Q: The target is formimidoylglutamase from Enterobacteriaceae: MLDAFPGERVVIINLDAHLDLRNASQATSGTPFRQLALYCAEQQREFHYACLGVSRAANTRALWDEAARLNVTLVEDLDFPQQALRVVENILNEADRVYLTIDLDVMPTGEMPAVSAPAALGVPARDLLPVIERVCRSGKLQAADLVEFSPGFDRDGQGAKLAARLAWQIAHWWA

The starting minibinder is: HRRGRWVIRVRPPDTPYPDRARGGRLDRLVRILLVPAPPDEEGEDVVPIPDLYDVVARRLQALRNQ

Backbone model:
């Protein structure tokens, strides 16, 4: 990912209830951005990570401290409707390239049941969409993914259909 | 034209995930990756936008058989 664009400012925009900065000996769904941060430090490269939709209740104090140490840009779930679009505009003004990753557990369980760590409050898809659109239309998006889909928790295909709808919408705005 | 076609990968990433291969509880987690298709890319993962919703929805629902 970052190896393809040396010397450019690349920002990871993660829509997620979780910071994904856990320190673990093996890679898990909760560790990828801590591993990337360590890689950037070894290469004397800036680490740029924004986590939007973060649940304060769902992340340990240690994770919040690590986010502060790494200068992670944060928008908490309750602030998302009022703040996230402006924060993303600022990111896009400074970045050369962005990656968009959407953890499906950022959405309320009633909308997205197909996740193992459901958000009690979450950020509704309606509030995510303006941010997703801006990123997709920026001309700076390099890849997008939807992560943490868990088929075993789905109900009547509800989660699968929402994930597919978001994937379609991303492709539509990015085209 | 590459603008009308997308590489869609509905599955674990192509790189090894040892925890996933060894049956940890995260081995059921699924990633949907989207990138524009290179001009020469072909195969079942290359999907035009009009088909994309149905393809992704069907693939995700098919995984529930487990």
């Amino acid at each position: 990912m970052l190896d393809a664009f040396p010397g450019e400012r690349v920002v990871i925009i993660n829509l997620d209830a979780h910071l994904d900065l856990r320190n673990a000996s093996q890679a898990t769904s909760g560790t990828p951005f801590r591993q990337l941060a360590l890689y950037c430090a070894e290469q004397q490269r800036e680490f740029h990570y924004a986590c939007l939709g973060v649940s304060r209740a769902a992340n340990t104090r240690a994770l919040w401290d690590e986010a502060a140490r790494l200068n992670v840009t944060l928008v908490e779930d309750l602030d998302f409707p009022q703040q996230a679009l402006r924060v993303v505009e600022n990111i896009l003004n400074e970045a050369d390239r962005v990656y968009l990753t959407i953890d499906l557990d950022v959405m309320p369980t009633g909308e997205m049941p197909a996740v193992s760590a459901p958000a009690a409050l979450g950020v509704p898809a309606r509030d995510l969409l303006p941010v997703i659109e801006r990123v997709c239309r920026s001309g700076k998006l390099q890849a997008a993914d939807l992560v943490e889909f868990s088929p075993g928790f789905d109900r009547d295909g509800q989660g699968a259909k929402l994930a597919a709808r978001l994937a379609w919408q991303i492709a539509h705005w990015w085209a | 034209h590459r603008r009308g076609r997308w590489v869609i990968r509905v599955r674990p990433p192509d790189t090894p995930y040892p925890d996933r291969a060894r049956g940890g509880r995260l081995d059921r987690l699924v990633r949907i990756l989207l990138v524009p298709a290179p001009p020469d890319e072909e195969g079942e993962d290359v999907v035009p936008i009009p088909d994309l919703y149905d393809v992704v929805a069907r693939r995700l629902q098919a995984l529930r058989n487990q």

A: Every structure and effect on binding here is a computed estimate, not a measurement.

Q: What do the binder changes Arg28Lys, Leu29Arg, Leu33Thr and Val35Thr do?

A: They rank about level with the start, which remains the template. In the binder's loop, Arg29 trades leucine's contact with target Glu148 for a salt bridge and hydrogen-bonds to target Ser29. Losses may offset this: Thr35 only grazes target Ala143, and binder Arg64 loses its hydrogen bond to target Pro151.

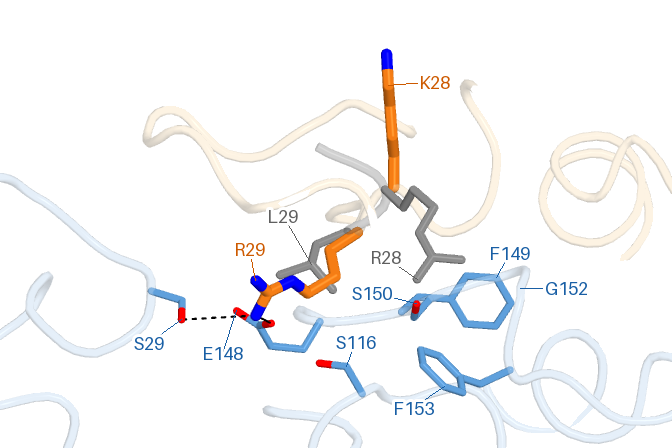
Leu29Arg and Arg28Lys near target Ser29 and Glu148, with old side chains gray, new ones orange and target residues blue. Each close-up shows one of several predicted models, with close polar atoms joined by dashes; the text goes by what most predictions agree on, which may be fewer bonds.

Q: And Leu29Ile, Arg31Gly, Leu33Phe and Leu52Ile?

A: The design ranks far worse and cannot be placed reliably. Glycine removes the salt bridge from the binder's second strand to target Asp145, and its flexibility may loosen that strand, though the other changes could share the blame.

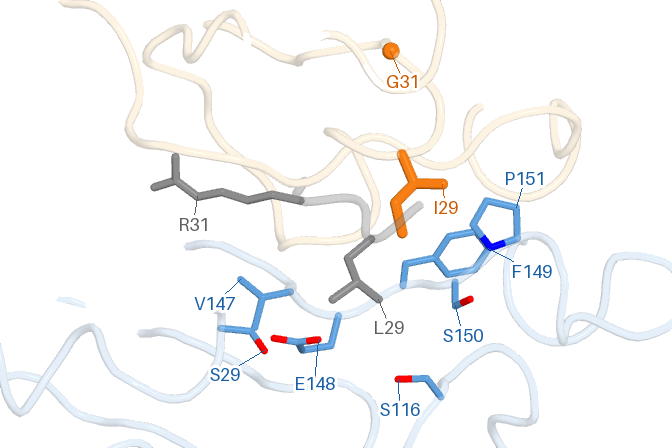
Arg31Gly and Leu29Ile, overlaid on the template's pose, near target Val147 and Glu148.

Q: What about Trp6Met, Arg31Phe, Leu60Phe and Leu63Tyr?

A: The ranking hardly moves. Phe31 still lies against target Val147 without the salt bridge, so that charge pair seems dispensable. On the binder's helix, Phe60 keeps leucine's nonpolar contacts with target Phe149 and Ala160 and reaches Ala163, while Tyr63 largely leaves target Pro151.

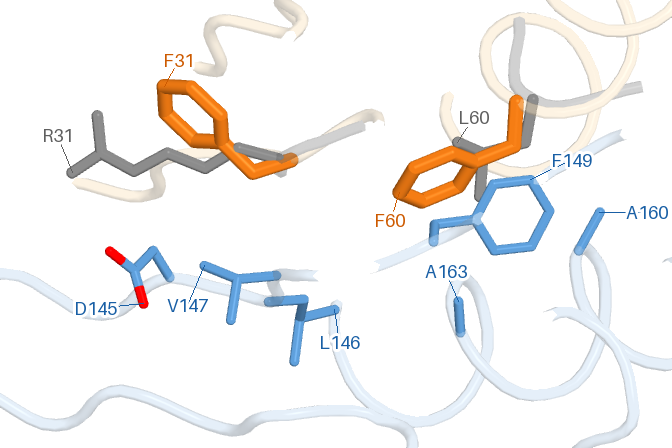
Leu60Phe and Arg31Phe with target Val147, Phe149, Ala160 and Ala163.

Q: How do Leu29Lys, Leu34Ile, Leu52Met and Leu60Lys fare?

A: They rank much worse, with no dependable binding mode. Lys60 would bring a charge to the greasy patch at target Phe149, a plausible cause. Ile34 also alters the shape of a strand residue that meets target Ala167.

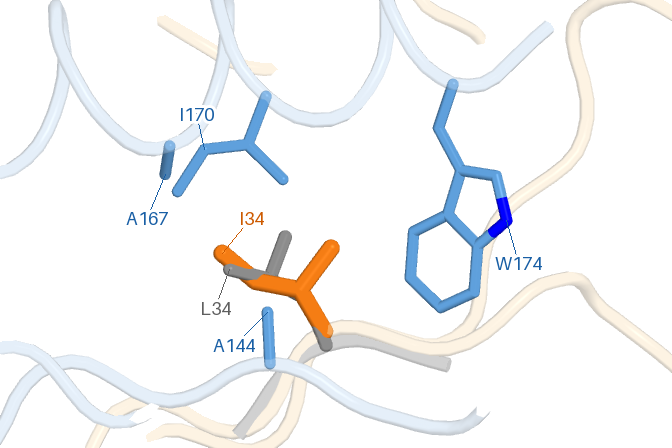
Leu34Ile beside target Ala144, Ala167 and Ile170.

Q: Next come Arg3Phe, Asp19Tyr, Ile32Val and Leu60Lys.

A: This also ranks far worse, its placement uncertain. Lys60 recurs, adding to the suspicion, but valine also shortens the strand side chain that rests against target Leu146.

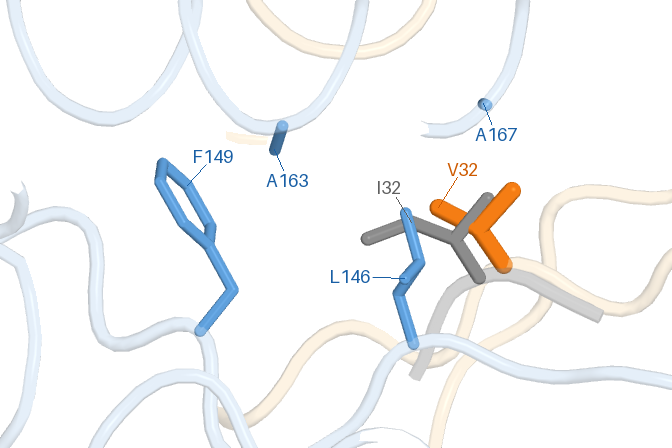
Ile32Val near target Leu146, Phe149 and Ala163.

Q: What follows from Arg28Ile, Leu52Ala, Ala57Leu and Leu63Pro?

A: The rank is essentially unchanged. Ala52 keeps target Trp168 but loses Ala167, and Pro63 lets go of target Pro151, while the longer Leu57 reaches target Ala160 and Lys161. Position 28 stays peripheral. Neither Leu52 nor Leu63 appears essential.

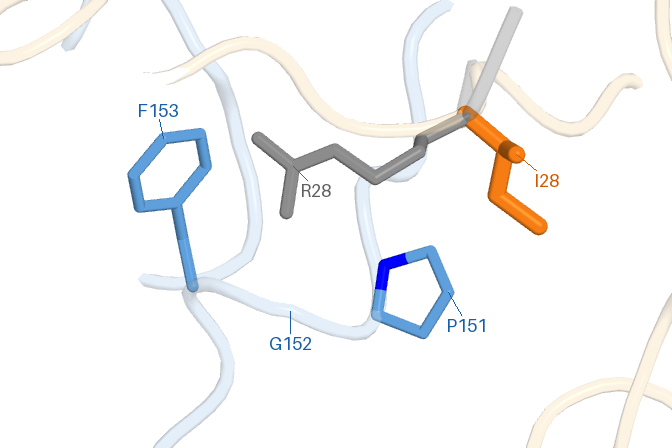
Arg28Ile near target Pro151, Gly152 and Phe153.

Q: And Leu26Ala, Arg31Tyr, Ala57Ile and Leu60Met?

A: It ranks neither better nor worse. Tyr31 holds target Val147 and gives up the salt bridge, Ile57 settles against the target helix at Ala160, Lys161 and Ala164, and nonpolar Met60 covers the same patch as Phe60. Position 26 makes no lasting contact either way.

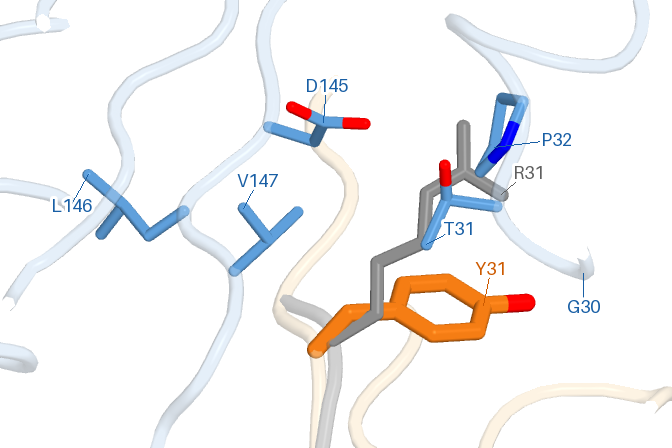
Arg31Tyr beside target Asp145 and Val147.

Q: What happens with Leu33Glu, Ile49Leu, Leu52Asp and Leu60Met?

A: The result ranks far worse, and no trustworthy pose emerges. Met60 was just tolerated, so the others look likelier causes. Asp52 would put a charge against target Trp168 and Ala167, and Glu33 another near target Asp145.

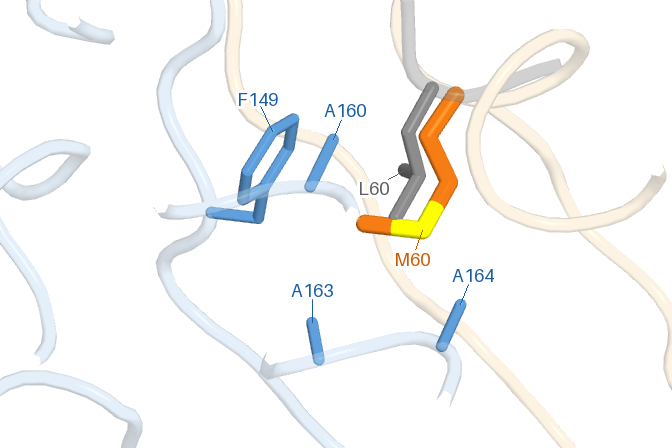
Leu60Met with target Phe149, Ala160 and Ala164.

Q: How about Val30Gly, Arg31Lys, Leu33Phe and Val56Tyr?

A: That set ranks far worse. Lys31 preserves arginine's contacts, but Gly30 loses the backbone hydrogen bond to target Phe149 and the packing against Phe149 and Pro151. Bulky Tyr56 only skims target Ala164, where valine sat closely. Either loss could outweigh Phe33's new contact with target Ala143.

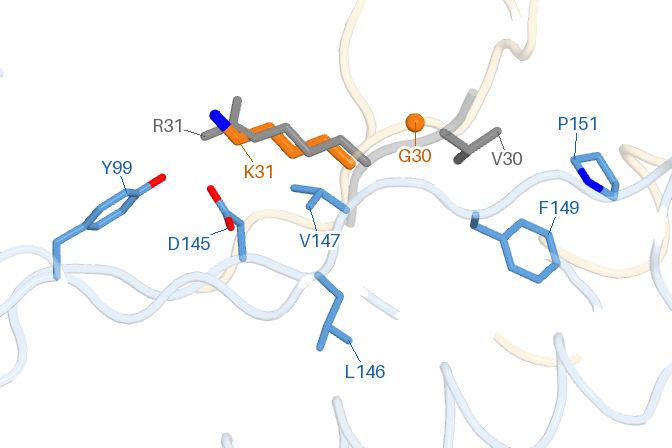
Val30Gly and Arg31Lys near target Asp145, Phe149 and Pro151.

Q: What do Arg28Phe, Arg31Tyr, Ile49Val and Arg64His give?

A: They rank on a par with the template, which is still the starting design. The smaller Val49 keeps target Trp168 and Ala171, adds His172 and forms a backbone hydrogen bond to Trp168. Against that, Tyr31 forgoes the salt bridge and His64 loses a hydrogen bond to target Asp154.

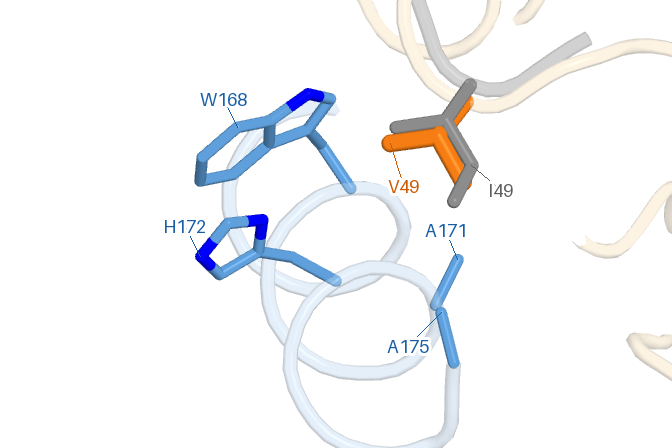
Ile49Val with target Trp168, Ala171 and His172.

Q: And Leu29Glu, Val30Lys, Leu34Phe and Arg64Tyr?

A: The design ranks much worse, and the binder shifts. Glu29 leaves target Glu148, perhaps through charge repulsion. Lys30 loses its backbone bond to target Phe149 and its contact with Pro151, and Tyr64 lacks arginine's hydrogen bonds. Phe34 touches more of the target, but its bulk may contribute to the shift.

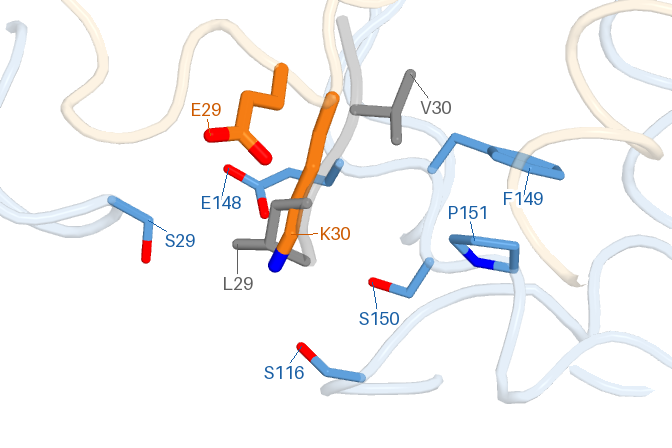
Val30Lys and Leu29Glu near target Glu148, Phe149 and Pro151.

Q: What about Trp6Ile, Ile8Leu, Asp27Gln and Arg28Lys?

A: This ranks better and becomes the template with all four changes. The contacts do not explain why. Ile6, on the first strand, keeps target Ala171 and Trp174 but loses Ala175. Leu8 has no stable target contact, and Gln27 and Lys28 only brush the target loop around Ser150.

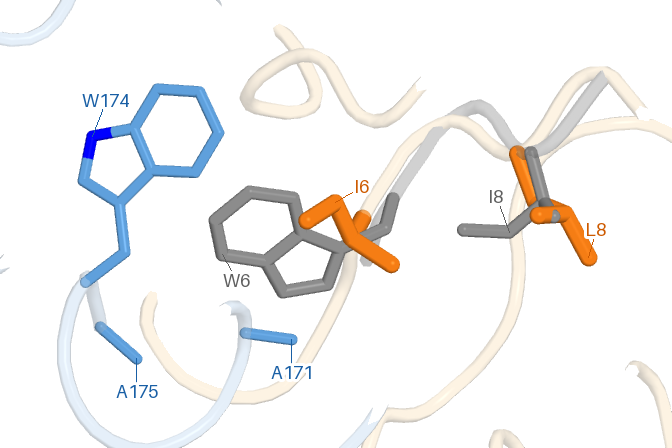
Trp6Ile and Ile8Leu, shown with target Ala171, Trp174 and Ala175.

Q: From there, what do Arg3Met, Arg22Tyr, Ile32Tyr and Ile49Glu do?

A: They rank far worse, leaving the pose unresolved. Tyrosine may be too large for Ile32's place against target Leu146, and Glu49 would set a charge beside nonpolar target Ala171. The loop residue that meets target Phe153, Arg22, is also replaced.

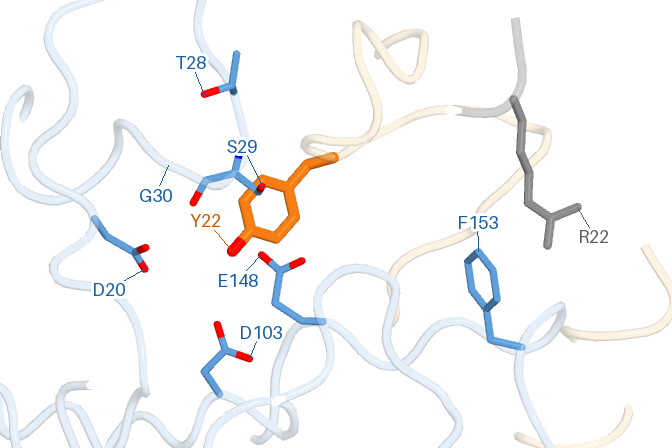
Arg22Tyr, overlaid on the template's pose, near target Ser29, Glu148 and Phe153.

Q: How do Leu34Tyr, Ala57Gly, Leu63Phe and Arg64Asn compare?

A: They rank much worse, and the pose moves. Leu34 bonds to the backbone of target Ala144 and nestles against Ala167 and Ile170, whereas Tyr34 loses all of this and meets Ala171, suggesting it does not fit. Asn64 drops arginine's hydrogen bonds, and Gly57 may weaken the helix.

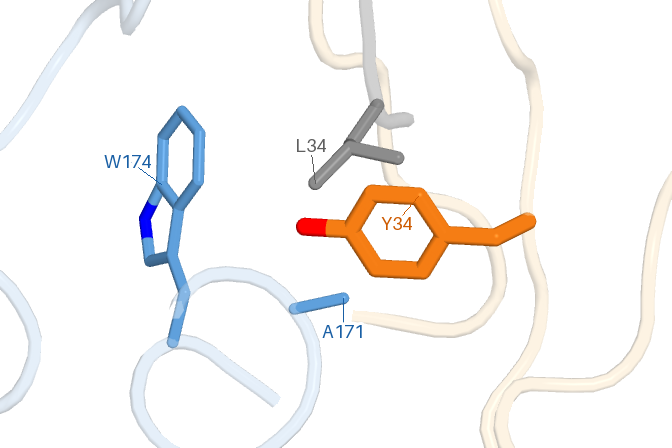
Leu34Tyr near target Ala171 and Trp174, with the old binder overlaid on the new pose.

Q: And Ala21Arg, Leu29Asn, Ile49Val and Ala57Trp?

A: The design ranks better, and all four pass into the template. Where alanine had no steady partner, Arg21 forms a salt bridge with target Asp105 and a hydrogen bond to His18, despite the like charge of target Arg22 nearby. Asn29 turns a glancing contact into hydrogen bonds with target Glu148 and Ser150. Val49 again engages target Trp168 and His172, and Trp57 spreads over target Gly157, Ala160 and Lys161. Binder Asp19 also gains a hydrogen bond to target Ser116. No single change can be given the credit.

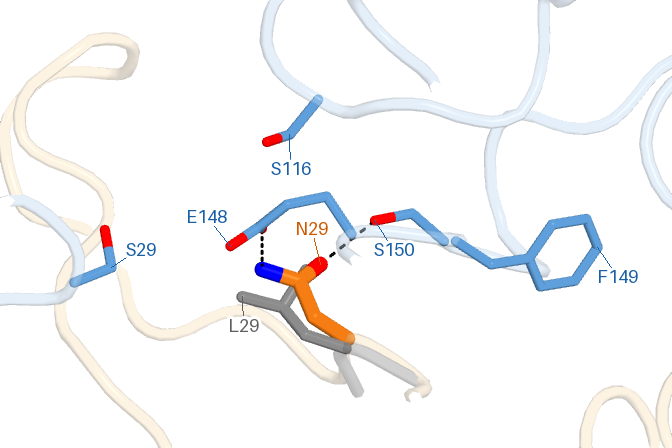
Leu29Asn with target Glu148, Phe149 and Ser150.

Q: What comes of Gly4Tyr, Ile32Met, Val49Thr and Leu52Pro?

A: The variant ranks far worse. Met32 keeps its hold on target Leu146 and adds Ala163, but the more polar Thr49 loses target Trp168 and His172. Pro52 still touches target Trp168, though proline may distort the binder's helix. Binder Asp19 and Arg21 also lose their polar bonds to the target.

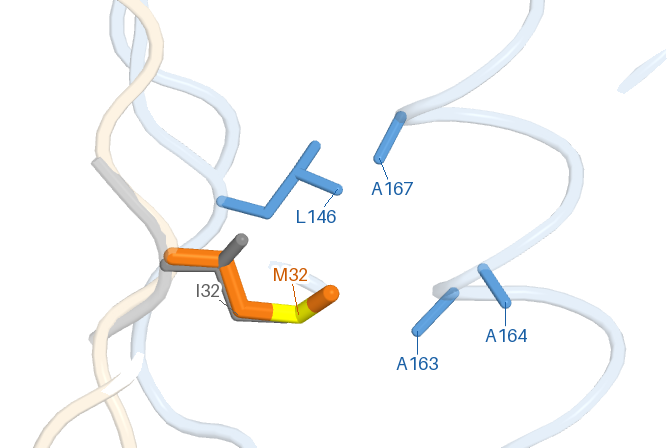
Ile32Met near target Leu146, Ala163 and Ala167.

Q: What about Ile6Leu, Arg20Gln, Arg31Glu and Val49Ile?

A: It ranks worse. Glu31 replaces the salt bridge with a like charge beside target Asp145 and loses Val147. Since uncharged rings were tolerated here, repulsion or the lost packing seems likelier to matter than the missing bridge. Ile49 also gives up valine's contacts with target Trp168 and His172.

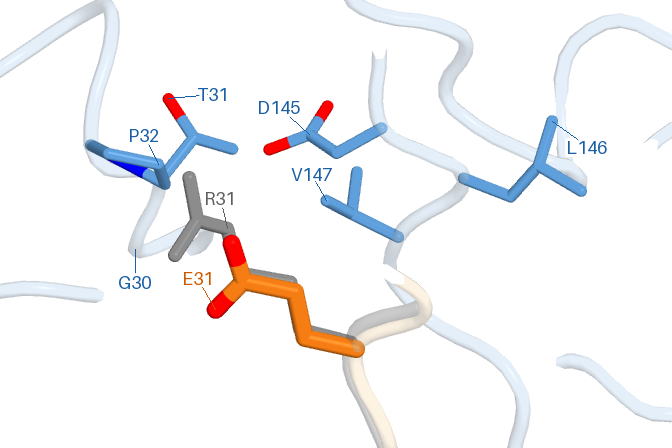
Arg31Glu beside target Asp145 and Val147.

Q: And Asp19Gly, Arg21Met, Arg22Gln and Leu34Trp?

A: These rank far worse. The binder's loop largely lets go: Gly19 loses target Ser116, Met21 loses His18 and Asp105, and Gln22 only grazes Phe153. Trp34 keeps its backbone bond but leaves target Ala167 and Ile170 for Ala171 and Trp174. Both the loop and the strand could account for the drop.

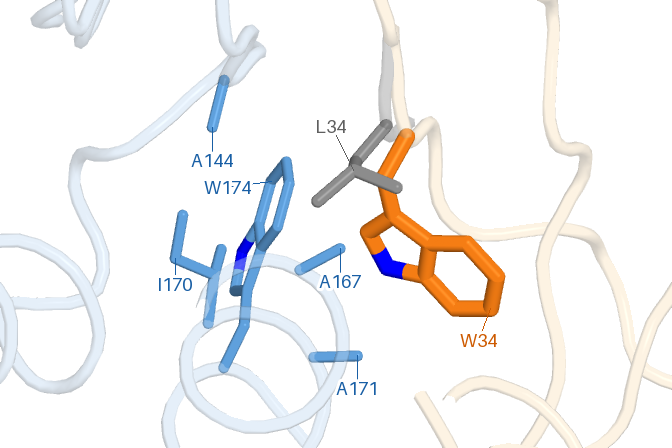
Leu34Trp with target Ala167, Ile170, Ala171 and Trp174.

Q: Which design is best overall?

A: The one carrying Trp6Ile, Ile8Leu, Ala21Arg, Asp27Gln, Arg28Lys, Leu29Asn, Ile49Val and Ala57Trp ranks far better than the start, with a confidently predicted interface. Its sequence is: HRRGRIVLRVRPPDTPYPDRRRGGRLQKNVRILLVPAPPDEEGEDVVPVPDLYDVVWRRLQALRNQ

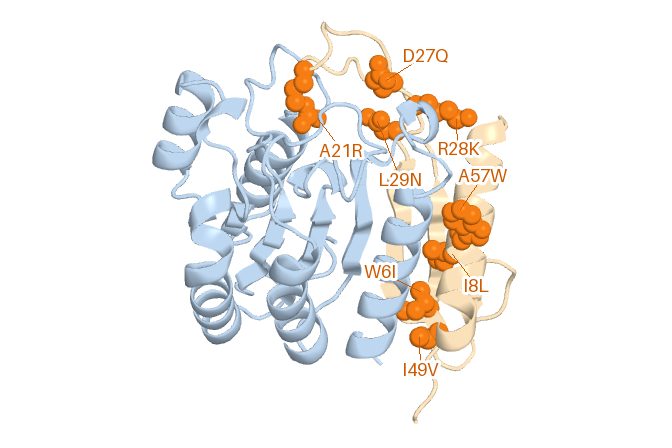
The final complex, with the target pale blue, the binder pale orange and side chains that differ from the start as orange spheres.

Q: What does this target want from a binder?

A: The predictions favor a strand that pairs backbone to backbone with the target from Ala144 to Phe149, using medium-sized nonpolar side chains at binder Val30, Ile32 and Leu34. Every design that alters one of these ranks far worse, although always alongside other changes. Position 31 takes arginine or an aromatic ring against target Val147, and an acid near Asp145 is best avoided.

They also favor a helix with a largely nonpolar face against the target from Ala160 to His172, with binder Val49, Leu52, Tyr53, Val56 and Trp57, and leucine, methionine or phenylalanine at 60. Charges at 49, 52 or 60 appear only in designs that rank far worse, as do proline at 52 and large rings at 34 or 56.

In the binder's loop, the predictions favor polar partners: Arg21 for target Asp105 and His18, Asp19 for Ser116, and Asn29 for Glu148 and Ser150. These bonds arrive together, so their separate worth remains uncertain.